Researcher: The target is Transferrin-binding protein B C-lobe/N-lobe beta barrel domain-containing protein.

Target sequence: MKQFITIMLAILLCCGCSGGSEFVAETGPFNGGFTNENGESIGAFSFTVINNVLQGTGVINHNGDNITVTISAALSGKVINGQVNNSTFGAGPLWGTFDNVSYAEGGFTFTGNAGVATTTGTWSAAIP

Starting nanobody: QVKLQESGGGLVQPGGSLRLSCASSVPISSFNRMGWYRQAPGKQRELVAGINKFGYTFYADSVKGRFTISRDDAKNTVFLQMNSLTTEDTAVYYCNARFRTGGIAIDYWGQGTQVTVSS

Co-folded model of the target and the binder:
Amino acid sequence: MKQFITIMLAILLCCGCSGGSEFVAETGPFNGGFTNENGESIGAFSFTVINNVLQGTGVINHNGDNITVTISAALSGKVINGQVNNSTFGAGPLWGTFDNVSYAEGGFTFTGNAGVATTTGTWSAAIP
Amino acid sequence: QVKLQESGGGLVQPGGSLRLSCASSVPISSFNRMGWYRQAPGKQRELVAGINKFGYTFYADSVKGRFTISRDDAKNTVFLQMNSLTTEDTAVYYCNARFRTGGIAIDYWGQGTQVTVSS
């Protein structure tokens, strides 16, 4: 999040814009996929959104292994900040935005617990 | 040198239908998503519909149930079927394709096609 965007959000709250429209994502389930930097599909996932918390599960192919991951994120308006995680195999940040209430996309990384390999890619999800 | 070319716009009566096409100079499977945006005079460009590389679709609330986005990878083309058109749908419609690499989104745009809904 750029600091200018953060300042604009604070100004909006300070100006008493309480009657303005708020972004509320659909609850879901959202279905989506992970793509590596070569444009290849490397996994699929699903998540729900409840009270500005995104939670889900999926699979990422990392270094040839299909790894089950949890997905968790906090929402600030349309902005998504979170992680993909498997306590045994690795973790990394997941970030993105909602384009509207039923579609989101962004980027992620997944770094193995040994610190040797990192998968970098993108993700997108929509309500079917 | 990605090029997107829209076609299918025109003048139509309220309640009528139009089908927009967007042809890509490169395989559309290379994009993370494609979609349609529209801009009416004096308004900001707004999302109409999108389809990602996994085939999932999404729509603006104002067009749900009336518009259908689809893709044909063999023809490198994305389509927007617009039914039950109203005067509020009058705008220039732009094809968009998004490519993501290294955490960066790059958007490609067509030149637009005019849709006018008028009696």

Modeller: Every structure and binding effect here is computed, not measured.

Researcher: In the binder's CDR2, Asn52 contacts target Tyr103 and Ser124, and Tyr56 lies against target Asn31, Gly32 and Ala126. The backbones of Tyr59 (CDR2) and Gly102 (CDR3) hydrogen-bond to target Asn100 and Glu37 respectively. Do you estimate that N52F, Y56F, Y59I and G102N together strengthen, weaken or preserve binding?

Modeller: They weaken it greatly, by this estimate. No reliable binding arrangement emerges, and no single mutation can be blamed.

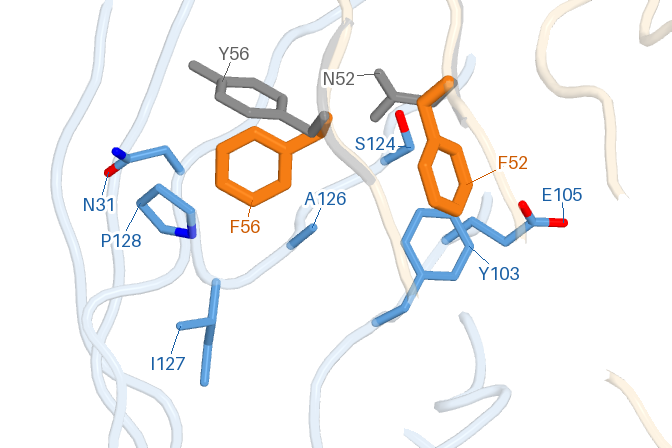
Y56F and N52F on the earlier pose near target Asn31, Tyr103 and Ser124, with old side chains gray, new ones orange and target residues blue. Throughout, dashed lines are the polar contacts of just the one model drawn; the text goes by what most predictions agree on, which may be fewer bonds.

Researcher: Binder Phe58, also in CDR2, rests against target Tyr103. Does F58A with Y56T weaken the interaction?

Modeller: Yes, severely, in the prediction. The binder cannot be placed with confidence, perhaps because small side chains cannot cover the surface those rings occupy.

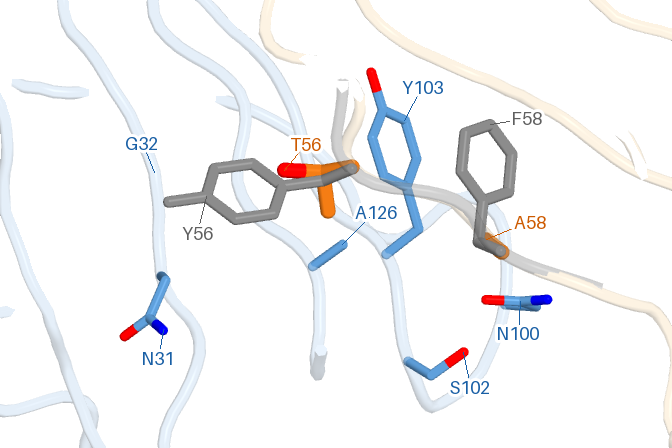
Y56T and F58A on the earlier pose, near target Asn31, Gly32 and Tyr103.

Researcher: In CDR1, Asn32 hydrogen-bonds to target Thr122, and Arg33 forms salt bridges with target Asp99 and Glu105. CDR3's Arg98 and Arg100 also pair with Glu105. True or false: N32Q, R33Y, R98K and R100L change binding very little.

Modeller: False; predicted binding deteriorates sharply, with no dependable pose. Removing two positive charges from beside an acidic patch is a plausible cause.

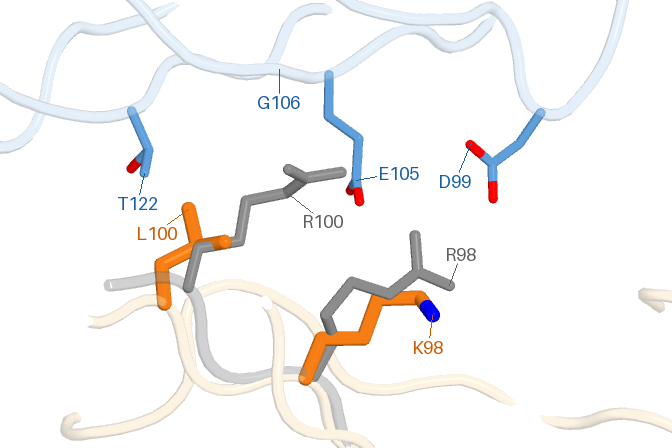
R100L and R98K on the earlier pose, near target Asp99 and Glu105.

Researcher: N32F, R33T and N52R revisit those binder positions, while G103H replaces a CDR3 glycine that grazes target Trp95. Should I expect binding to stay intact or change?

Modeller: Expect a large change for the worse. No convincing complex forms; losing Arg33's salt bridges may contribute.

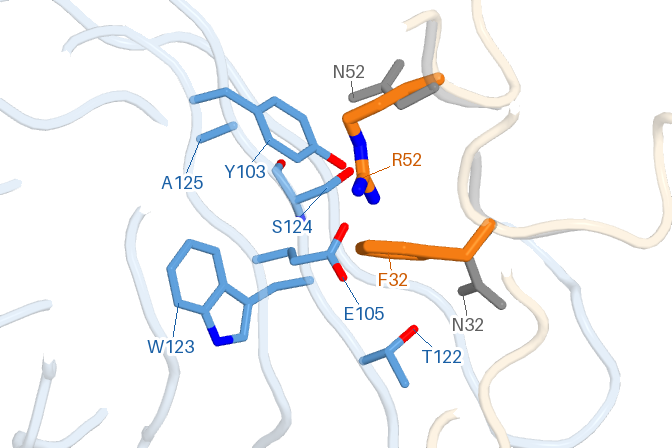
N52R and N32F on the earlier pose, near target Tyr103, Thr122 and Ser124.

Researcher: CDR2's Lys53 hydrogen-bonds to the backbone of target Gly39, while CDR3's Phe99 and Thr101 lack stable contacts. Is the N32F, K53F, F99Q, T101L mutant a stronger binder?

Modeller: Yes, it is predicted stronger and becomes the baseline. Phe32 lies against target Glu105, Thr122 and Ser124, and Phe53 against target Thr35. Binder Asn52 gains a hydrogen bond to target Tyr103, and binder Phe54 also reaches Thr35. The new rings may bury enough surface to outweigh two lost hydrogen bonds, though neither is tested alone.

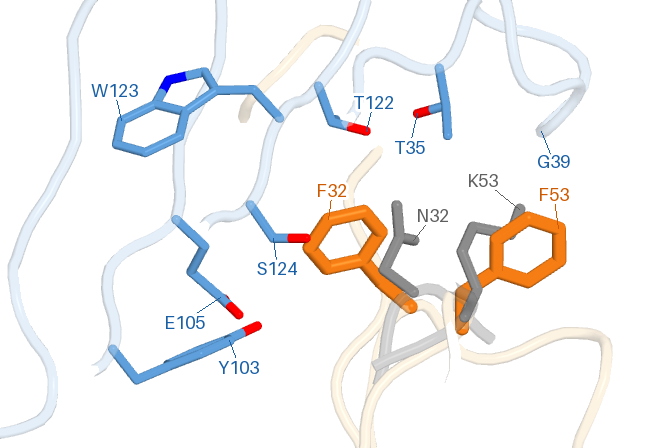
N32F and K53F near target Thr35, Glu105, Thr122 and Ser124.

Researcher: CDR2's Phe54 now covers target Gly33 and Thr35. Would you expect F54I, with F53H, F58K and R100H, to loosen the binder's hold?

Modeller: Yes, the modelled hold loosens drastically, leaving no trustworthy pose. Replacing three contacting phenylalanines and a salt-bridging arginine probably removes too much support.

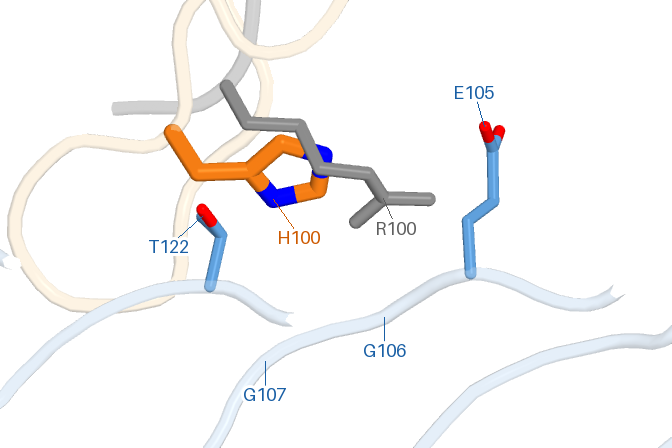
R100H near target Glu105, Gly106 and Thr122.

Researcher: Binder Arg33 currently pairs with target Asp99. What is your estimate for R33A alongside N52F, F54H and F58V: stronger, weaker or preserved binding?

Modeller: Much weaker, by this estimate. The binder's placement is uncertain, so I can only suspect the combined loss of charge pairing and CDR2 fit.

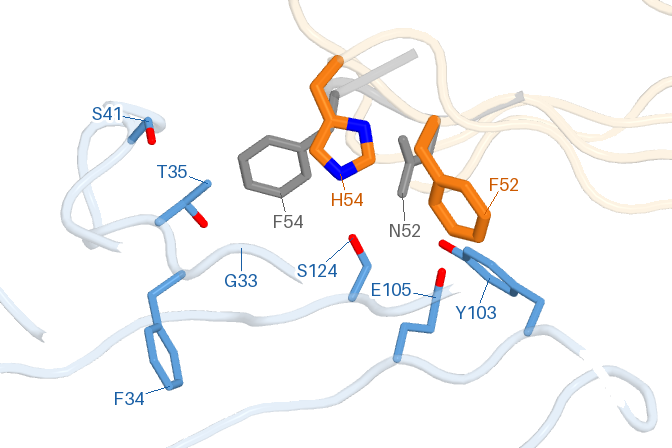
F54H and N52F on the earlier pose, near target Gly33, Thr35 and Tyr103.

Researcher: Binder Asn52 hydrogen-bonds to target Tyr103 and Ser124. Does N52T alone weaken the interaction?

Modeller: Yes, the computed interaction is far weaker, without a settled pose. The shorter threonine may miss hydrogen bonds that matter with this baseline's neighbouring residues.

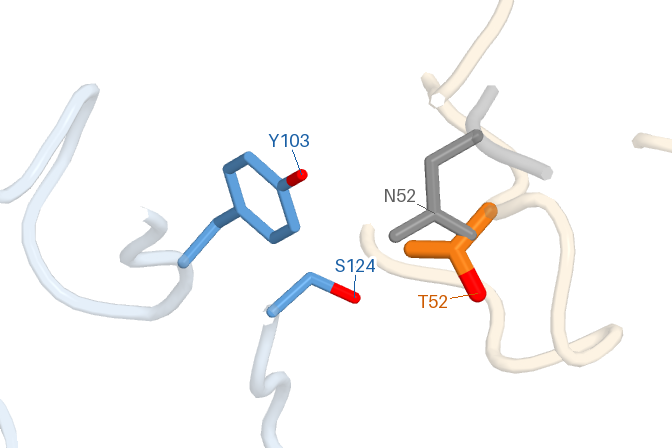
N52T near target Tyr103 and Ser124.

Researcher: Binder Phe32 and Arg100 both touch target Glu105 and Thr122. True or false: F32S, N52D, Y56R and R100W change binding very little.

Modeller: False; predicted binding deteriorates greatly, and the pose shifts. Ser32 hydrogen-bonds to target Glu105, Asp52 to target Ser124, and Arg56 to target Asn31's backbone. Trp100 meets target Gly106 and Thr122 but cannot form a salt bridge. These contacts apparently fail to repay the lost packing and charge pairing.

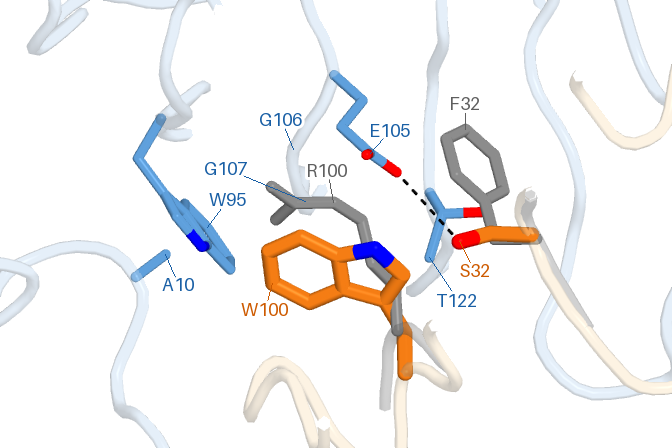
R100W and F32S near target Glu105 and Thr122, with the old binder laid onto the new pose.

Researcher: Take F32S, N52D and Y56R with G103S instead, at a binder glycine that skims target Trp95, Gly107, Gly121 and Thr122. Should binding stay intact or change?

Modeller: It is predicted to change for the worse. Ser32 only brushes target Glu105, and Ser103 target Trp95, while Arg56 bonds to the target backbone at Asn31 and Gly32. The milder loss suggests that keeping binder Arg100 helps, although G103S clouds the comparison.

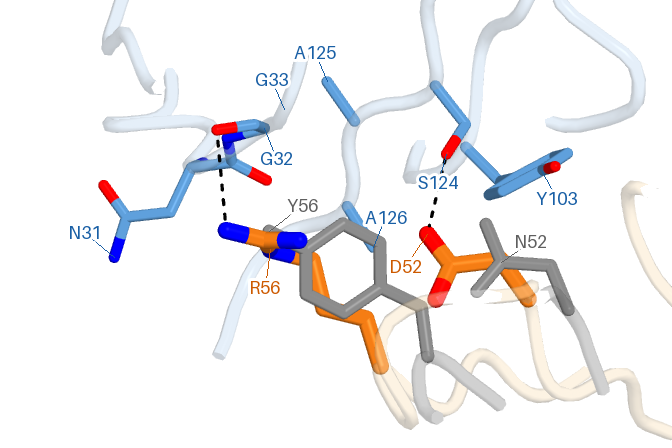
Y56R and N52D near target Asn31, Gly32, Tyr103 and Ser124.

Researcher: Thr57 in CDR2 and Ala105 in CDR3 make no lasting target contact. Is the T57K, A105T mutant stronger than the baseline?

Modeller: No, it is predicted weaker. Lys57 grazes target Ala126, Thr105 stays unengaged, and binder Arg100 loses its packing against target Gly106. These small changes offer no clear explanation.

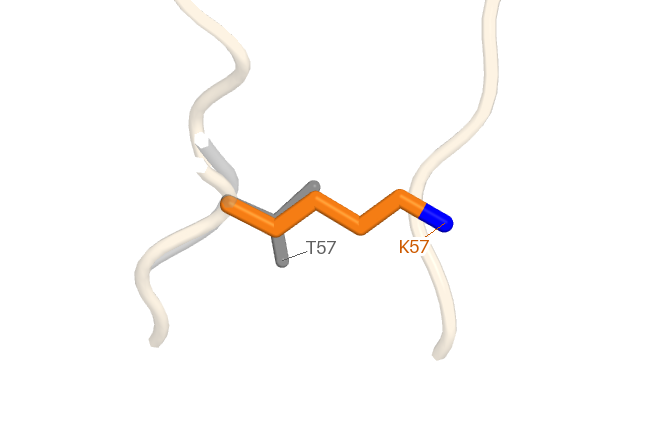
T57K, with no target residue close enough to draw.

Researcher: CDR3's Ile104 also lacks a stable partner. Would you expect I104K with N52T, F54A and T57K to loosen the hold?

Modeller: No, the modelled hold tightens, and all four mutations join the baseline. The pose shifts: Thr52 rests on target Tyr103 without the former hydrogen bonds, and Ala54 disengages. Binder Arg33 gains packing and a hydrogen bond with Tyr103, and binder Phe53 reaches target Gly33, while binder Tyr56, Tyr59 and Arg100 each lose a contact. Since N52T alone fares badly, its companions probably permit a different fit.

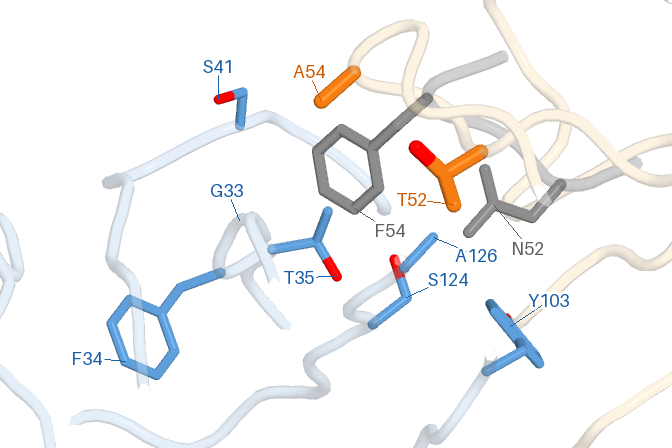
N52T and F54A near target Gly33, Thr35, Tyr103 and Ser124.

Researcher: Binder Phe53 now covers target Gly33, Thr35 and Ser41. In CDR3, Leu101 brushes target Glu37, and Gly102 bonds to it backbone to backbone. How do you estimate F53Q, R100L, L101N and G102D affect binding?

Modeller: They weaken it greatly, by this estimate, and no credible pose remains. Besides the loss of a ring and a salt bridge, Asp102 might be repelled by target Glu37.

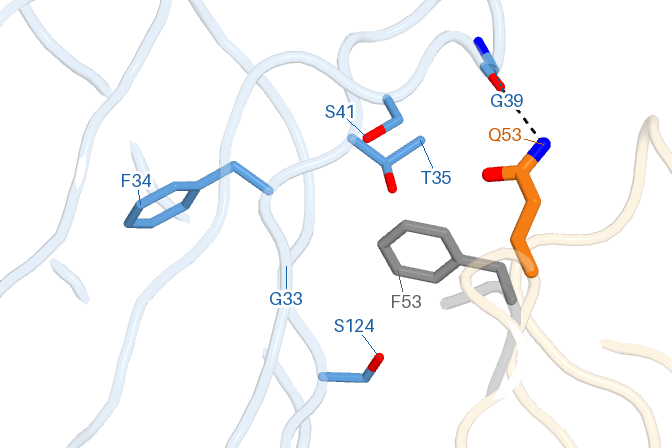
F53Q near target Gly33, Thr35 and Ser41.

Researcher: Binder Phe32 now also touches target Trp123, and binder Lys57 skims target Ala126 through Pro128. Do F32S, F53N, Y56R and K57T weaken the interaction?

Modeller: Yes, heavily, according to the prediction. The binder finds no definite position, plausibly because three contacting rings give way to polar side chains.

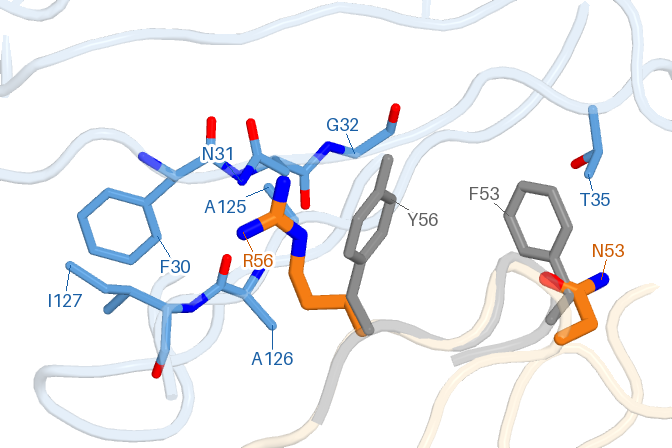
Y56R and F53N on the earlier pose, near target Asn31, Gly32 and Thr35.

Researcher: Neither CDR1's Phe31 nor CDR3's Ile106 consistently touches the target. True or false: F31L with I106E changes binding very little.

Modeller: False; predicted binding improves, and both are kept. Neither new residue engages the target steadily, so contacts do not explain the gain.

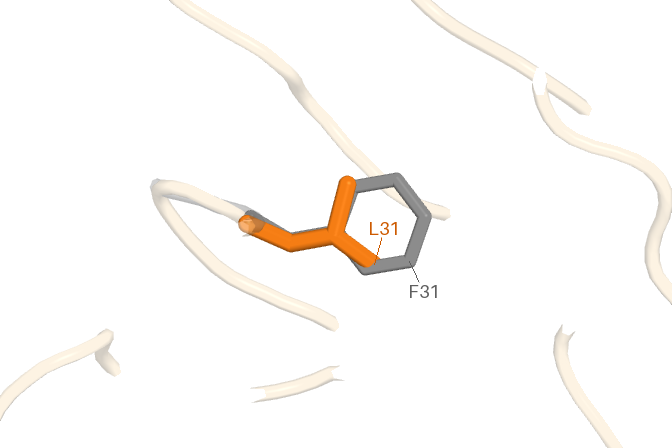
F31L, with no target residue near enough to show.

Researcher: Binder Ala105 still has no regular partner. Should I expect A105T alone to leave binding intact or change it?

Modeller: Expect a change for the better, so it enters the baseline. Thr105 makes no stable contact either, leaving the cause unclear.

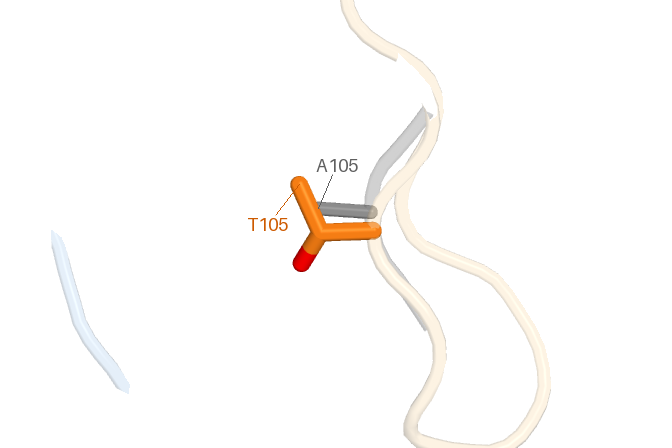
A105T, with no target residue within drawing range.

Researcher: Binder Phe58 sits against target Ser102, Tyr103 and Ala126. Is the F58K mutant stronger than the baseline?

Modeller: No, it is predicted far weaker, with no reliable pose. A flexible, charged lysine probably cannot replace the flat ring against Tyr103.

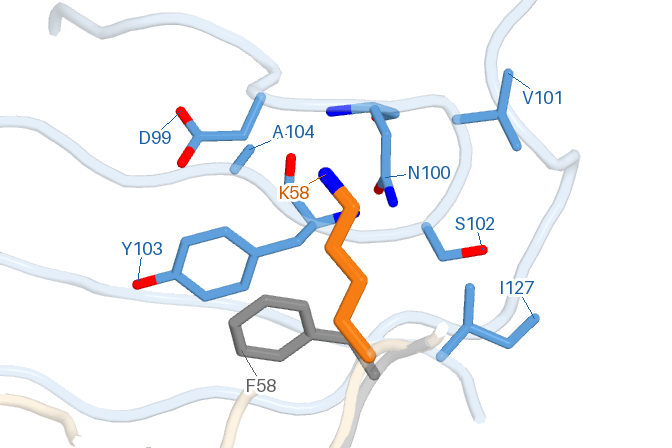
F58K on the earlier pose, near target Ser102 and Tyr103.

Researcher: Which design is best overall?

Modeller: The one carrying F31L, N32F, N52T, K53F, F54A, T57K, F99Q, T101L, I104K, A105T and I106E. It is predicted to bind far better than the start, with a confidently modelled interface.

Final sequence: QVKLQESGGGLVQPGGSLRLSCASSVPISSLFRMGWYRQAPGKQRELVAGITFAGYKFYADSVKGRFTISRDDAKNTVFLQMNSLTTEDTAVYYCNARQRLGGKTEDYWGQGTQVTVSS

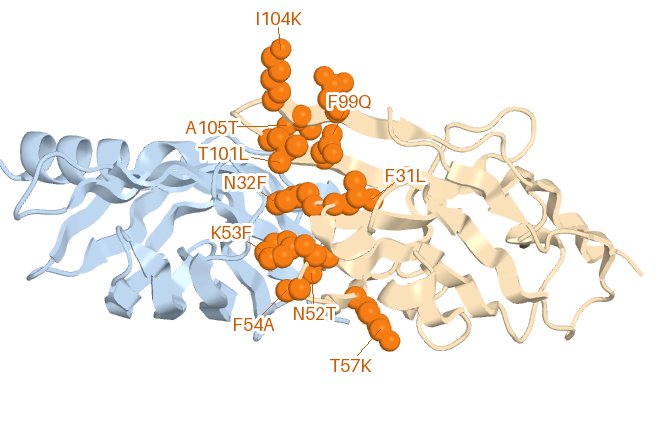
The final complex, with the target pale blue, the binder pale orange and side chains that differ from the start as orange spheres.

Researcher: What does this target want from a binder?

Modeller: The predictions favor aromatic rings over the target's strands: binder Phe32 on target Thr122 through Ser124, Phe53 on target Gly33 through Thr35, Tyr56 on target Asn31 and Gly32, and Phe58 on target Tyr103. The target's glycines probably leave flat backbone exposed for rings to cover. Of these rings, only Phe58 is tested alone.

They also favor arginines at binder positions 33, 98 and 100 around target Asp99 and Glu105, and the best design keeps binder Gly102's backbone bond to target Glu37. Binder position 52 suits a small polar residue, with threonine favored only alongside other mutations. Combinations that strip those arginines, or swap those four rings for small or charged side chains, are the ones the predictions suggest avoiding.